Interviewer: The target is a copper iron binding protein from Helicobacter cetorum, possibly just one domain of it. The site is mostly loops, bordered by helices and strands, and the binder is a nanobody.

The target sequence: MKASFFVPTITSGSCIERLESYIGDLDGVSHVDVSVAKKKVLVKFSSATSTKAIVEAIRDAGYEAMFNAEEDF

The starting nanobody: EVQLQASGGGLVQPGGSLRLSCAASGITSLINVMSWYRQAPGKQREVVATITSGGRPNYQDSVEGRFTISRDMAKNTVYLQMNSLKPEDTAVYFCNAIIMRSRILEYWGQGTQVTVSS

Here is the predicted structure of the unmutated complex.
Amino acid sequence: MKASFFVPTITSGSCIERLESYIGDLDGVSHVDVSVAKKKVLVKFSSATSTKAIVEAIRDAGYEAMFNAEEDF
Amino acid sequence: EVQLQASGGGLVQPGGSLRLSCAASGITSLINVMSWYRQAPGKQREVVATITSGGRPNYQDSVEGRFTISRDMAKNTVYLQMNSLKPEDTAVYFCNAIIMRSRILEYWGQGTQVTVSS
Repeated sequence: MKASFFVPTITSGSCIERLESYIGDLDGVSHVDVSVAKKKVLVKFSSATSTKAIVEAIRDAGYEAMFNAEEDF
Repeated sequence: EVQLQASGGGLVQPGGSLRLSCAASGITSLINVMSWYRQAPGKQREVVATITSGGRPNYQDSVEGRFTISRDMAKNTVYLQMNSLKPEDTAVYFCNAIIMRSRILEYWGQGTQVTVSS
């Protein structure tokens, strides 16, 4: 599964490692792609996790996020 | 009507300080994120700092340690304390508010000019 998240609190490339760590620690996440310019995070994941859990992981990392159901990757 | 009113810009010497303010009015919902952006002549607008409703700040690498973002939840106001200013900080600074409920609502203020020159 793939999902896109709007993360308006991304400020620079230094955010990438922290976001990848928190999201990547979830069971079922296979890939995390952070776009600083677009303020978006793309996640590939299995049914072992959910978009809600991913949003919560992003918030735990210190960012604000919303799952973007209508967004192209 | 939603309005974001930014103020506090000006001319300052290198190494100086300025404090920007931006008050949001006409918004009755929780503002999830307030931010400062800047745009220098001939450049794209870039994020400077963001702050969540819980008070967690994030900074662009070039300003971290020099700038401090804060907000007053009761006044729906965001501040940017800018210390150790450099000529490359010269830009128009814009405030931004984002509401995340059923969908994303984004509001922009007019800019305030910051000029750092000797």

How do they meet?

Designer: The binder's CDR3 covers target Phe6, Pro8 and Glu64 to Met66, CDR1 touches target Thr9 and Glu64, and CDR2 and the framework follow the target's Thr9 and Gly62 loops. Numbering is sequential along each chain, with no antibody scheme. Every structure and binding effect here is computed, not measured.

Interviewer: Binder Arg56 rests on target Gly62 near Arg18, binder Ile98 on target Phe6 and Pro8, and binder Arg101 grazes target Met66. How would Arg56Asp/Ile98Leu/Arg101Gln fare against the start?

Designer: Likely better, and it becomes the running best. Asp56 and Gln101 touch the same spots, while Leu98 keeps only target Pro8. Relieving repulsion from target Arg18 may help, though the changes come together.

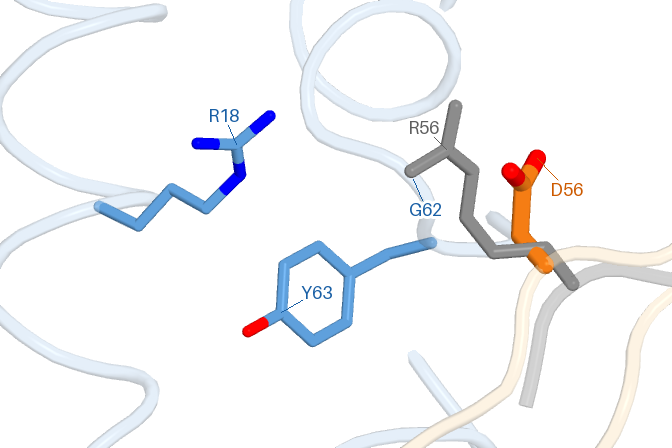
Arg56Asp near target Arg18, Gly62 and Tyr63, with the old side chain gray, the new orange and target residues blue. These views use one predicted model apiece and draw its polar contacts as dashes; some don't hold up in repeat predictions, and the text doesn't count them.

Interviewer: Binder Asn58 hydrogen-bonds to the target's Gly62 backbone and touches its Thr11 and Tyr63. Is binding preserved, improved or reduced following Asn58Gly?

Designer: Reduced, by prediction. Glycine only brushes target Thr11, so losing the side chain probably leaves CDR2 less supported.

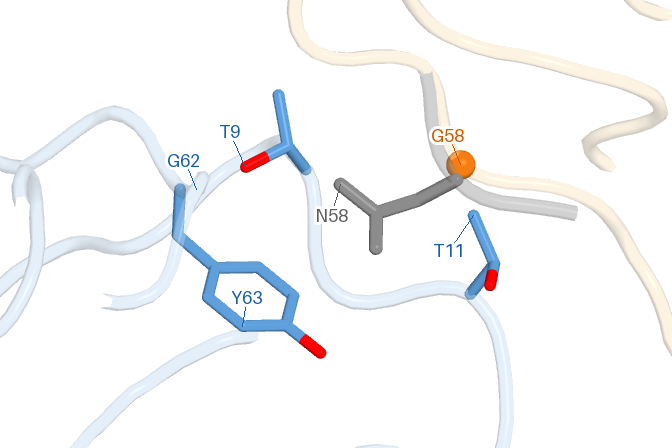
Asn58Gly with target Thr11, Gly62 and Tyr63.

Interviewer: Binder Asp56 touches target Gly62, and binder Met100 lies against target Pro8, Glu64 and Met66. After Asp56Arg/Met100Leu, is binding tighter or looser?

Designer: Looser, the prediction suggests. Arg56 again sits near target Arg18, and Leu100 trades target Pro8 for Phe6. Either repulsion or leucine's branched shape could be responsible.

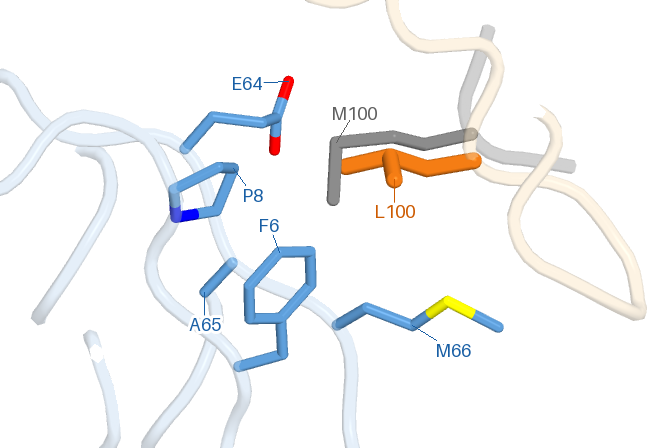
Met100Leu with target Phe6, Pro8, Glu64 and Met66.

Interviewer: Binder Thr50 hydrogen-bonds to the target's Thr9 backbone, and binder Leu98 touches target Pro8. Could Thr50Pro/Leu98Phe weaken the interaction?

Designer: Unlikely; predicted binding stays similar, and the running best stands. Pro50 loses that bond but contacts target Thr9 and Thr11, and Phe98 adds target Phe6. Binder Asn58 now hydrogen-bonds to both target threonines, perhaps offsetting bonds lost here and nearby.

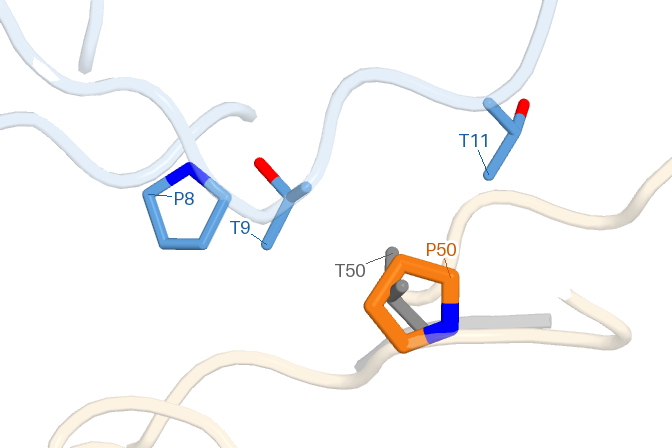
Thr50Pro with target Pro8, Thr9 and Thr11.

Interviewer: Binder Val33 meets target Thr9 and Glu64, and binder Ile104 meets target Phe6 and Met66. Does Val33Tyr/Ile104Trp weaken or strengthen the grip?

Designer: It is predicted to weaken it greatly, with no reliable bound arrangement. One or both aromatic rings may be too bulky.

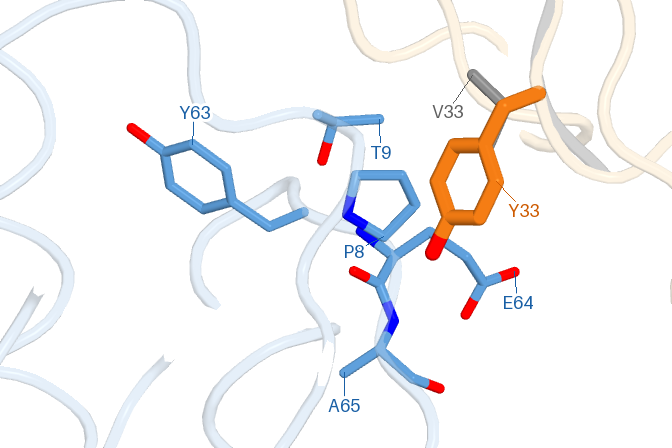
Val33Tyr laid onto the earlier design's pose, near target Thr9 and Glu64.

Interviewer: Were the binder to carry Leu98Val, at its CDR3 contact with target Pro8, how would it compare with the running best?

Designer: Likely far worse. Valine touches target Phe6 and Pro8, while binder Asp56 leaves target Gly62. These contacts don't explain so large a drop.

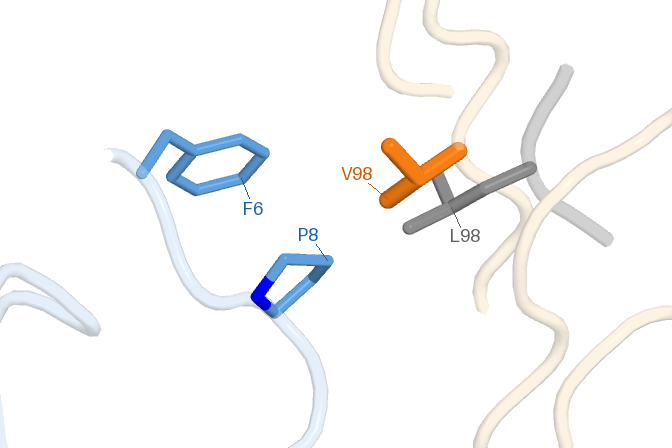
Leu98Val with target Phe6 and Pro8.

Interviewer: The backbone of binder Tyr59 hydrogen-bonds to target Thr11, while binder Arg103 has no lasting contact. Does Tyr59Asn/Arg103Ser preserve, improve or reduce binding?

Designer: It improves predicted binding, and both changes carry forward. Asn59 keeps the backbone bond, Ser103 grazes target Met66, and binder Asp61 gains packing and a backbone hydrogen bond with target Ser12. The framework may sit more snugly, but neither change can be credited alone.

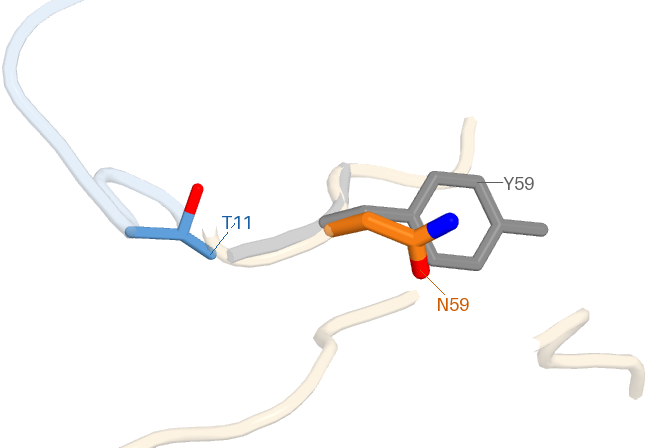
Tyr59Asn with target Thr11.

Interviewer: Binder Leu98 and Met100 share target Pro8, and the methionine also spans target Glu64 to Met66. After Leu98Glu/Met100Gly, does the nanobody bind more or less tightly?

Designer: Far less tightly in the prediction, which finds no dependable pose. Adding a charge and removing a side chain probably spoils the hydrophobic packing.

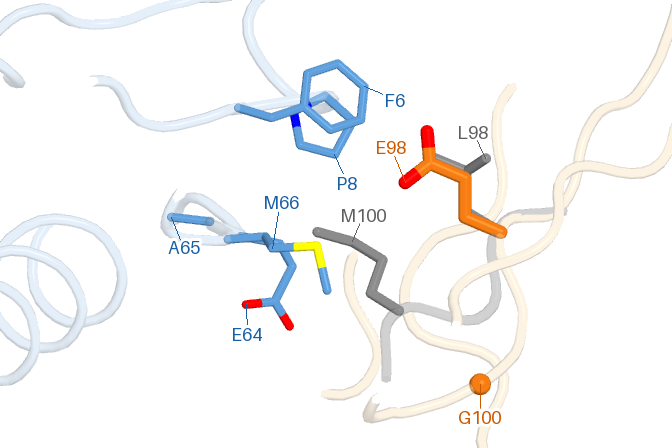
Leu98Glu/Met100Gly laid onto the earlier design's pose, near target Phe6, Pro8 and Met66.

Interviewer: Binder Asn32 grazes target Glu64, binder Asp56 touches target Gly62, and binder Met100 covers the patch around target Met66. Could Asn32Arg/Asp56Asn/Met100Gln weaken the interaction?

Designer: Yes, a large loss is expected. Arg32 forms a salt bridge with target Glu64 but approaches target Arg59. Gln100 swaps its packing for a hydrogen bond to the target's Phe67 backbone, and binder Asp61 loses contacts with target Ser12 and Ser14. The new polar bonds apparently cannot repay the losses.

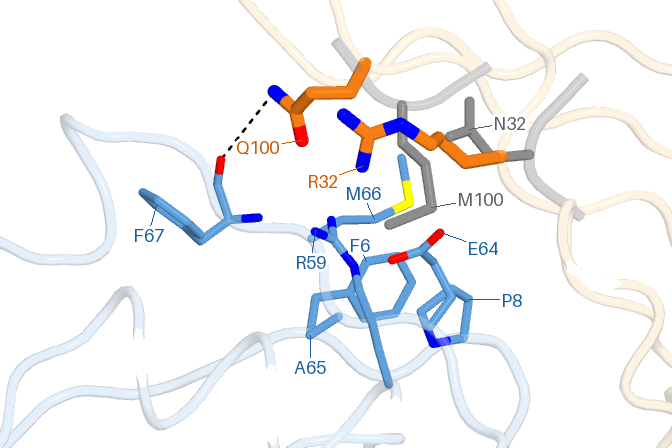
Met100Gln and Asn32Arg with target Arg59, Glu64, Met66 and Phe67.

Interviewer: Binder Ile99, in CDR3, makes no consistent contact. Does Ile99Val weaken or strengthen the grip?

Designer: Neither; the computed grip is essentially unchanged, and the change isn't kept. Binder Asn58 gains a hydrogen bond to target Tyr63, but valine itself stays off the target, which probably explains the tolerance.

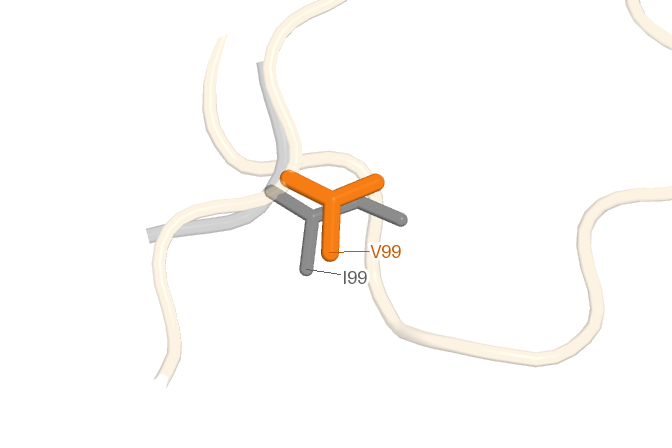
Ile99Val, with no target residue close enough to draw.

Interviewer: Binder Asp56 and Asn58 meet target Gly62, and binder Asn59 bonds to target Thr11. How would Asp56Ser/Asn58Gly/Asn59Tyr fare against the running best?

Designer: Likely far worse, without a trustworthy pose. Asn58Gly is unfavorable alone, and removing the neighboring negative charge may compound that.

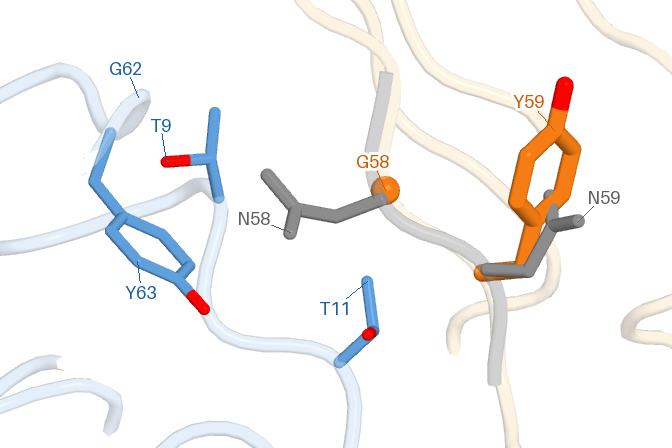
Asn58Gly and Asn59Tyr with target Thr11, Gly62 and Tyr63.

Interviewer: Binder Gly54, in CDR2, has no stable contact. Is binding preserved, improved or reduced following Gly54Arg?

Designer: Improved, by prediction, making this the running best. Arg54 lies against target Arg59. Both are positive, but arginines can stack, so the long side chain plausibly adds packing where glycine offers none.

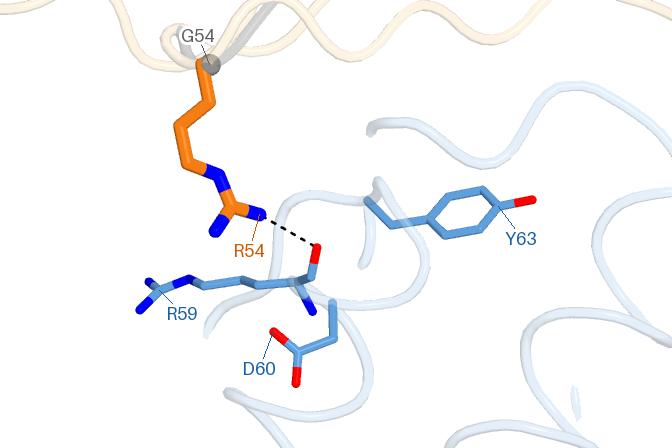
Gly54Arg with target Arg59, Asp60 and Tyr63.

Interviewer: Binder Asp56 still rests on target Gly62. After Asp56Arg alone, is binding tighter or looser?

Designer: Much looser, as modelled. Arginine keeps that contact but nears target Arg18, suggesting repulsion. Hydrogen bonds shift too: CDR2 gains them with target Gly13 and Ser14, while the framework loses them with target Lys39 and Ser14.

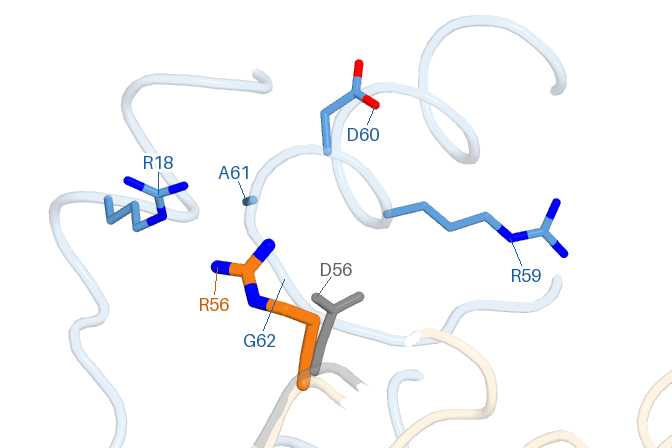
Asp56Arg with target Arg18, Arg59 and Gly62.

Interviewer: Binder Thr50, Arg54 and Leu98 contact target Thr9, Arg59 and Pro8, respectively. Could Thr50Val/Arg54Phe/Leu98Thr weaken the interaction?

Designer: Yes, predicted binding falls sharply, and no convincing pose emerges. Val50 lacks a hydroxyl, and Thr98 resembles the unfavorable valine in shape, but the causes can't be separated.

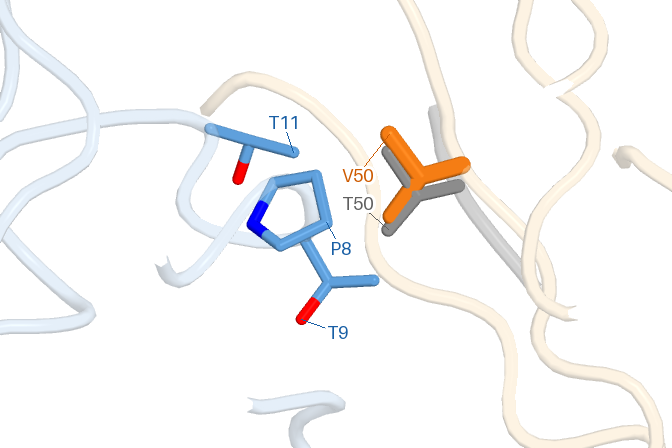
Thr50Val with target Pro8, Thr9 and Thr11.

Interviewer: Thr50Lys/Arg54Asn/Asp56Leu alters the binder's contacts with target Thr9, Arg59 and Gly62. Does it weaken or strengthen the grip?

Designer: It greatly weakens the predicted grip, leaving the binder's placement uncertain. Lysine may crowd the target loop, while two favorable residues disappear at the same time.

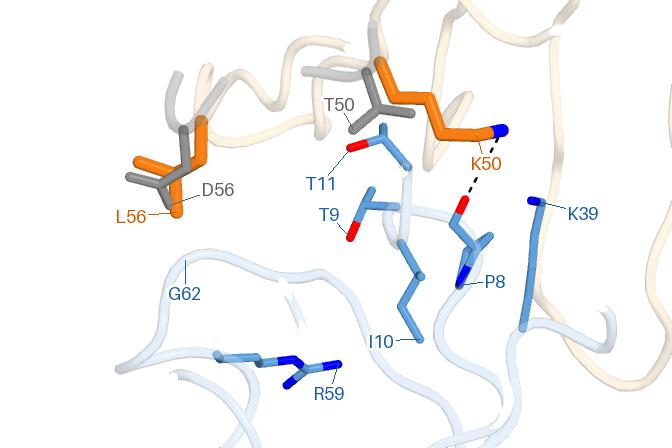
Thr50Lys and Asp56Leu with target Thr9, Lys39, Arg59 and Gly62.

Interviewer: Binder Asn32 skims target Glu64, and binder Thr52 leans on target Tyr63. How would a design with Asn32Ser/Thr52Ser fare?

Designer: Likely worse than the running best. Both serines only graze target Glu64. Losing threonine's methyl group may cost the packing on target Tyr63, although binder Leu98 gains target Phe6.

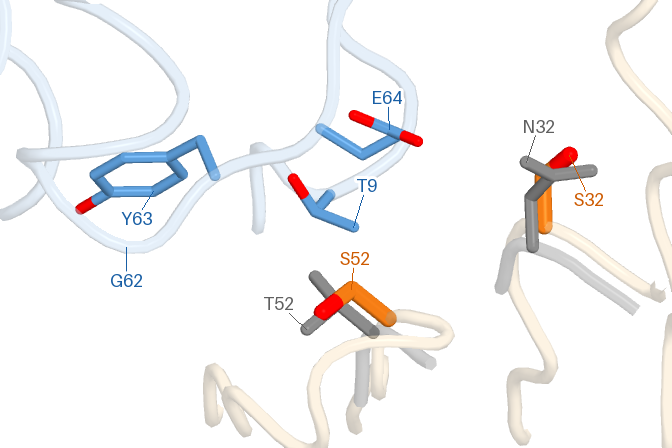
Thr52Ser and Asn32Ser with target Tyr63 and Glu64.

Interviewer: Does Asp56Asn, at the binder's contact with target Gly62, preserve, improve or reduce binding?

Designer: It reduces computed binding. The contact remains, and binder Arg54 even gains a salt bridge with target Glu56. Since asparagine is similar in size but neutral, aspartate's charge itself seems useful.

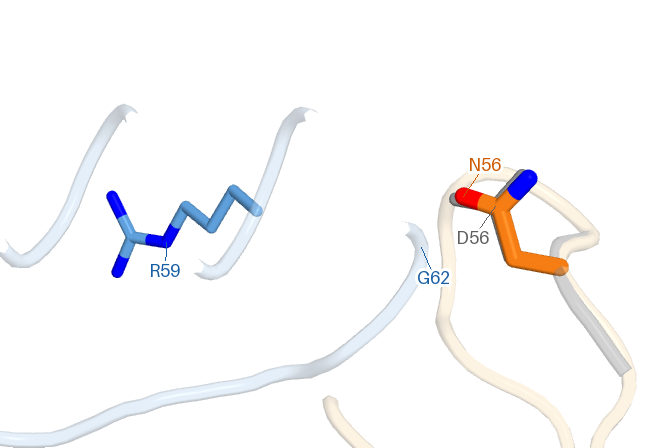
Asp56Asn with target Arg59 and Gly62.

Interviewer: Binder Thr50 bonds to target Thr9, and binder Arg54 lies along target Arg59. After Thr50Leu/Arg54Gln, does the nanobody bind more or less tightly?

Designer: Far less tightly, the prediction suggests, with no settled pose. Leucine is bulkier and cannot supply threonine's hydrogen bond, though losing the arginine may also matter.

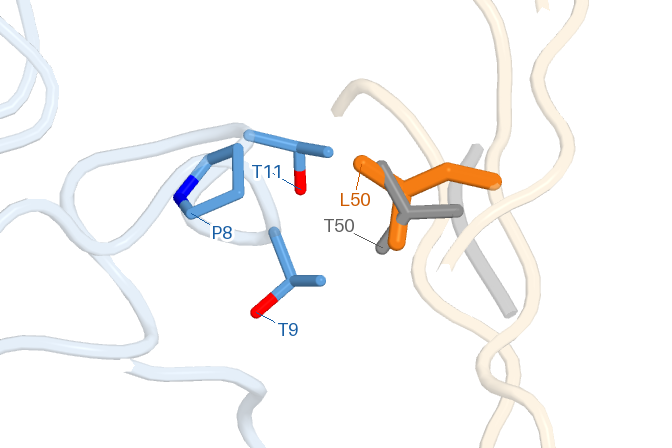
Thr50Leu with target Pro8, Thr9 and Thr11.

Interviewer: Binder Asn58 bonds to the target's Gly62 backbone and touches its Tyr63. Could Asn58Thr weaken the interaction?

Designer: Unlikely; binding is expected to stay similar, and asparagine is retained. Threonine rests against target Thr11 instead. Given glycine's result, some side-chain packing seems more important here than that particular bond.

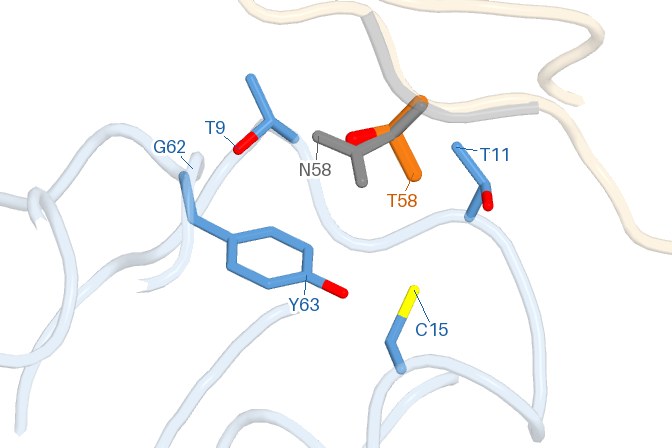
Asn58Thr with target Thr11, Gly62 and Tyr63.

Interviewer: Which design is best overall?

Designer: The one carrying Gly54Arg/Arg56Asp/Tyr59Asn/Ile98Leu/Arg101Gln/Arg103Ser. It is predicted to bind far better than the start, with a confidently modelled interface.

Its sequence: EVQLQASGGGLVQPGGSLRLSCAASGITSLINVMSWYRQAPGKQREVVATITSRGDPNNQDSVEGRFTISRDMAKNTVYLQMNSLKPEDTAVYFCNALIMQSSILEYWGQGTQVTVSS

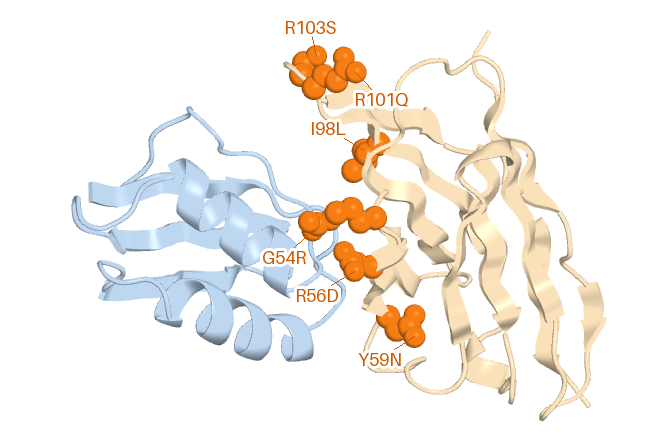
The final complex, with the target pale blue, the binder pale orange and side chains that differ from the start as orange spheres.

Interviewer: What does this target want from a binder?

Designer: In CDR2, the predictions favor a negative charge at 56, near target Arg18, and arginine at 54, against target Arg59. Single changes support both. They also favor asparagine or threonine at binder position 58 and, less certainly, threonines at 50 and 52, against target Thr9 and Tyr63.

In CDR3, they favor hydrophobic Leu98, Met100 and Ile104 over target Phe6, Pro8 and Met66. The binder's framework residues Tyr37, Val47 and Asp61 also make contacts, though no design varies them.

The clearest things to avoid in the binder are arginine or asparagine at 56, glycine at 58 and valine at 98. Large aromatics at 33 and 104, polar residues at 98 and 100, and valine, leucine or lysine at 50 also look unfavorable, but that evidence comes only from combined changes.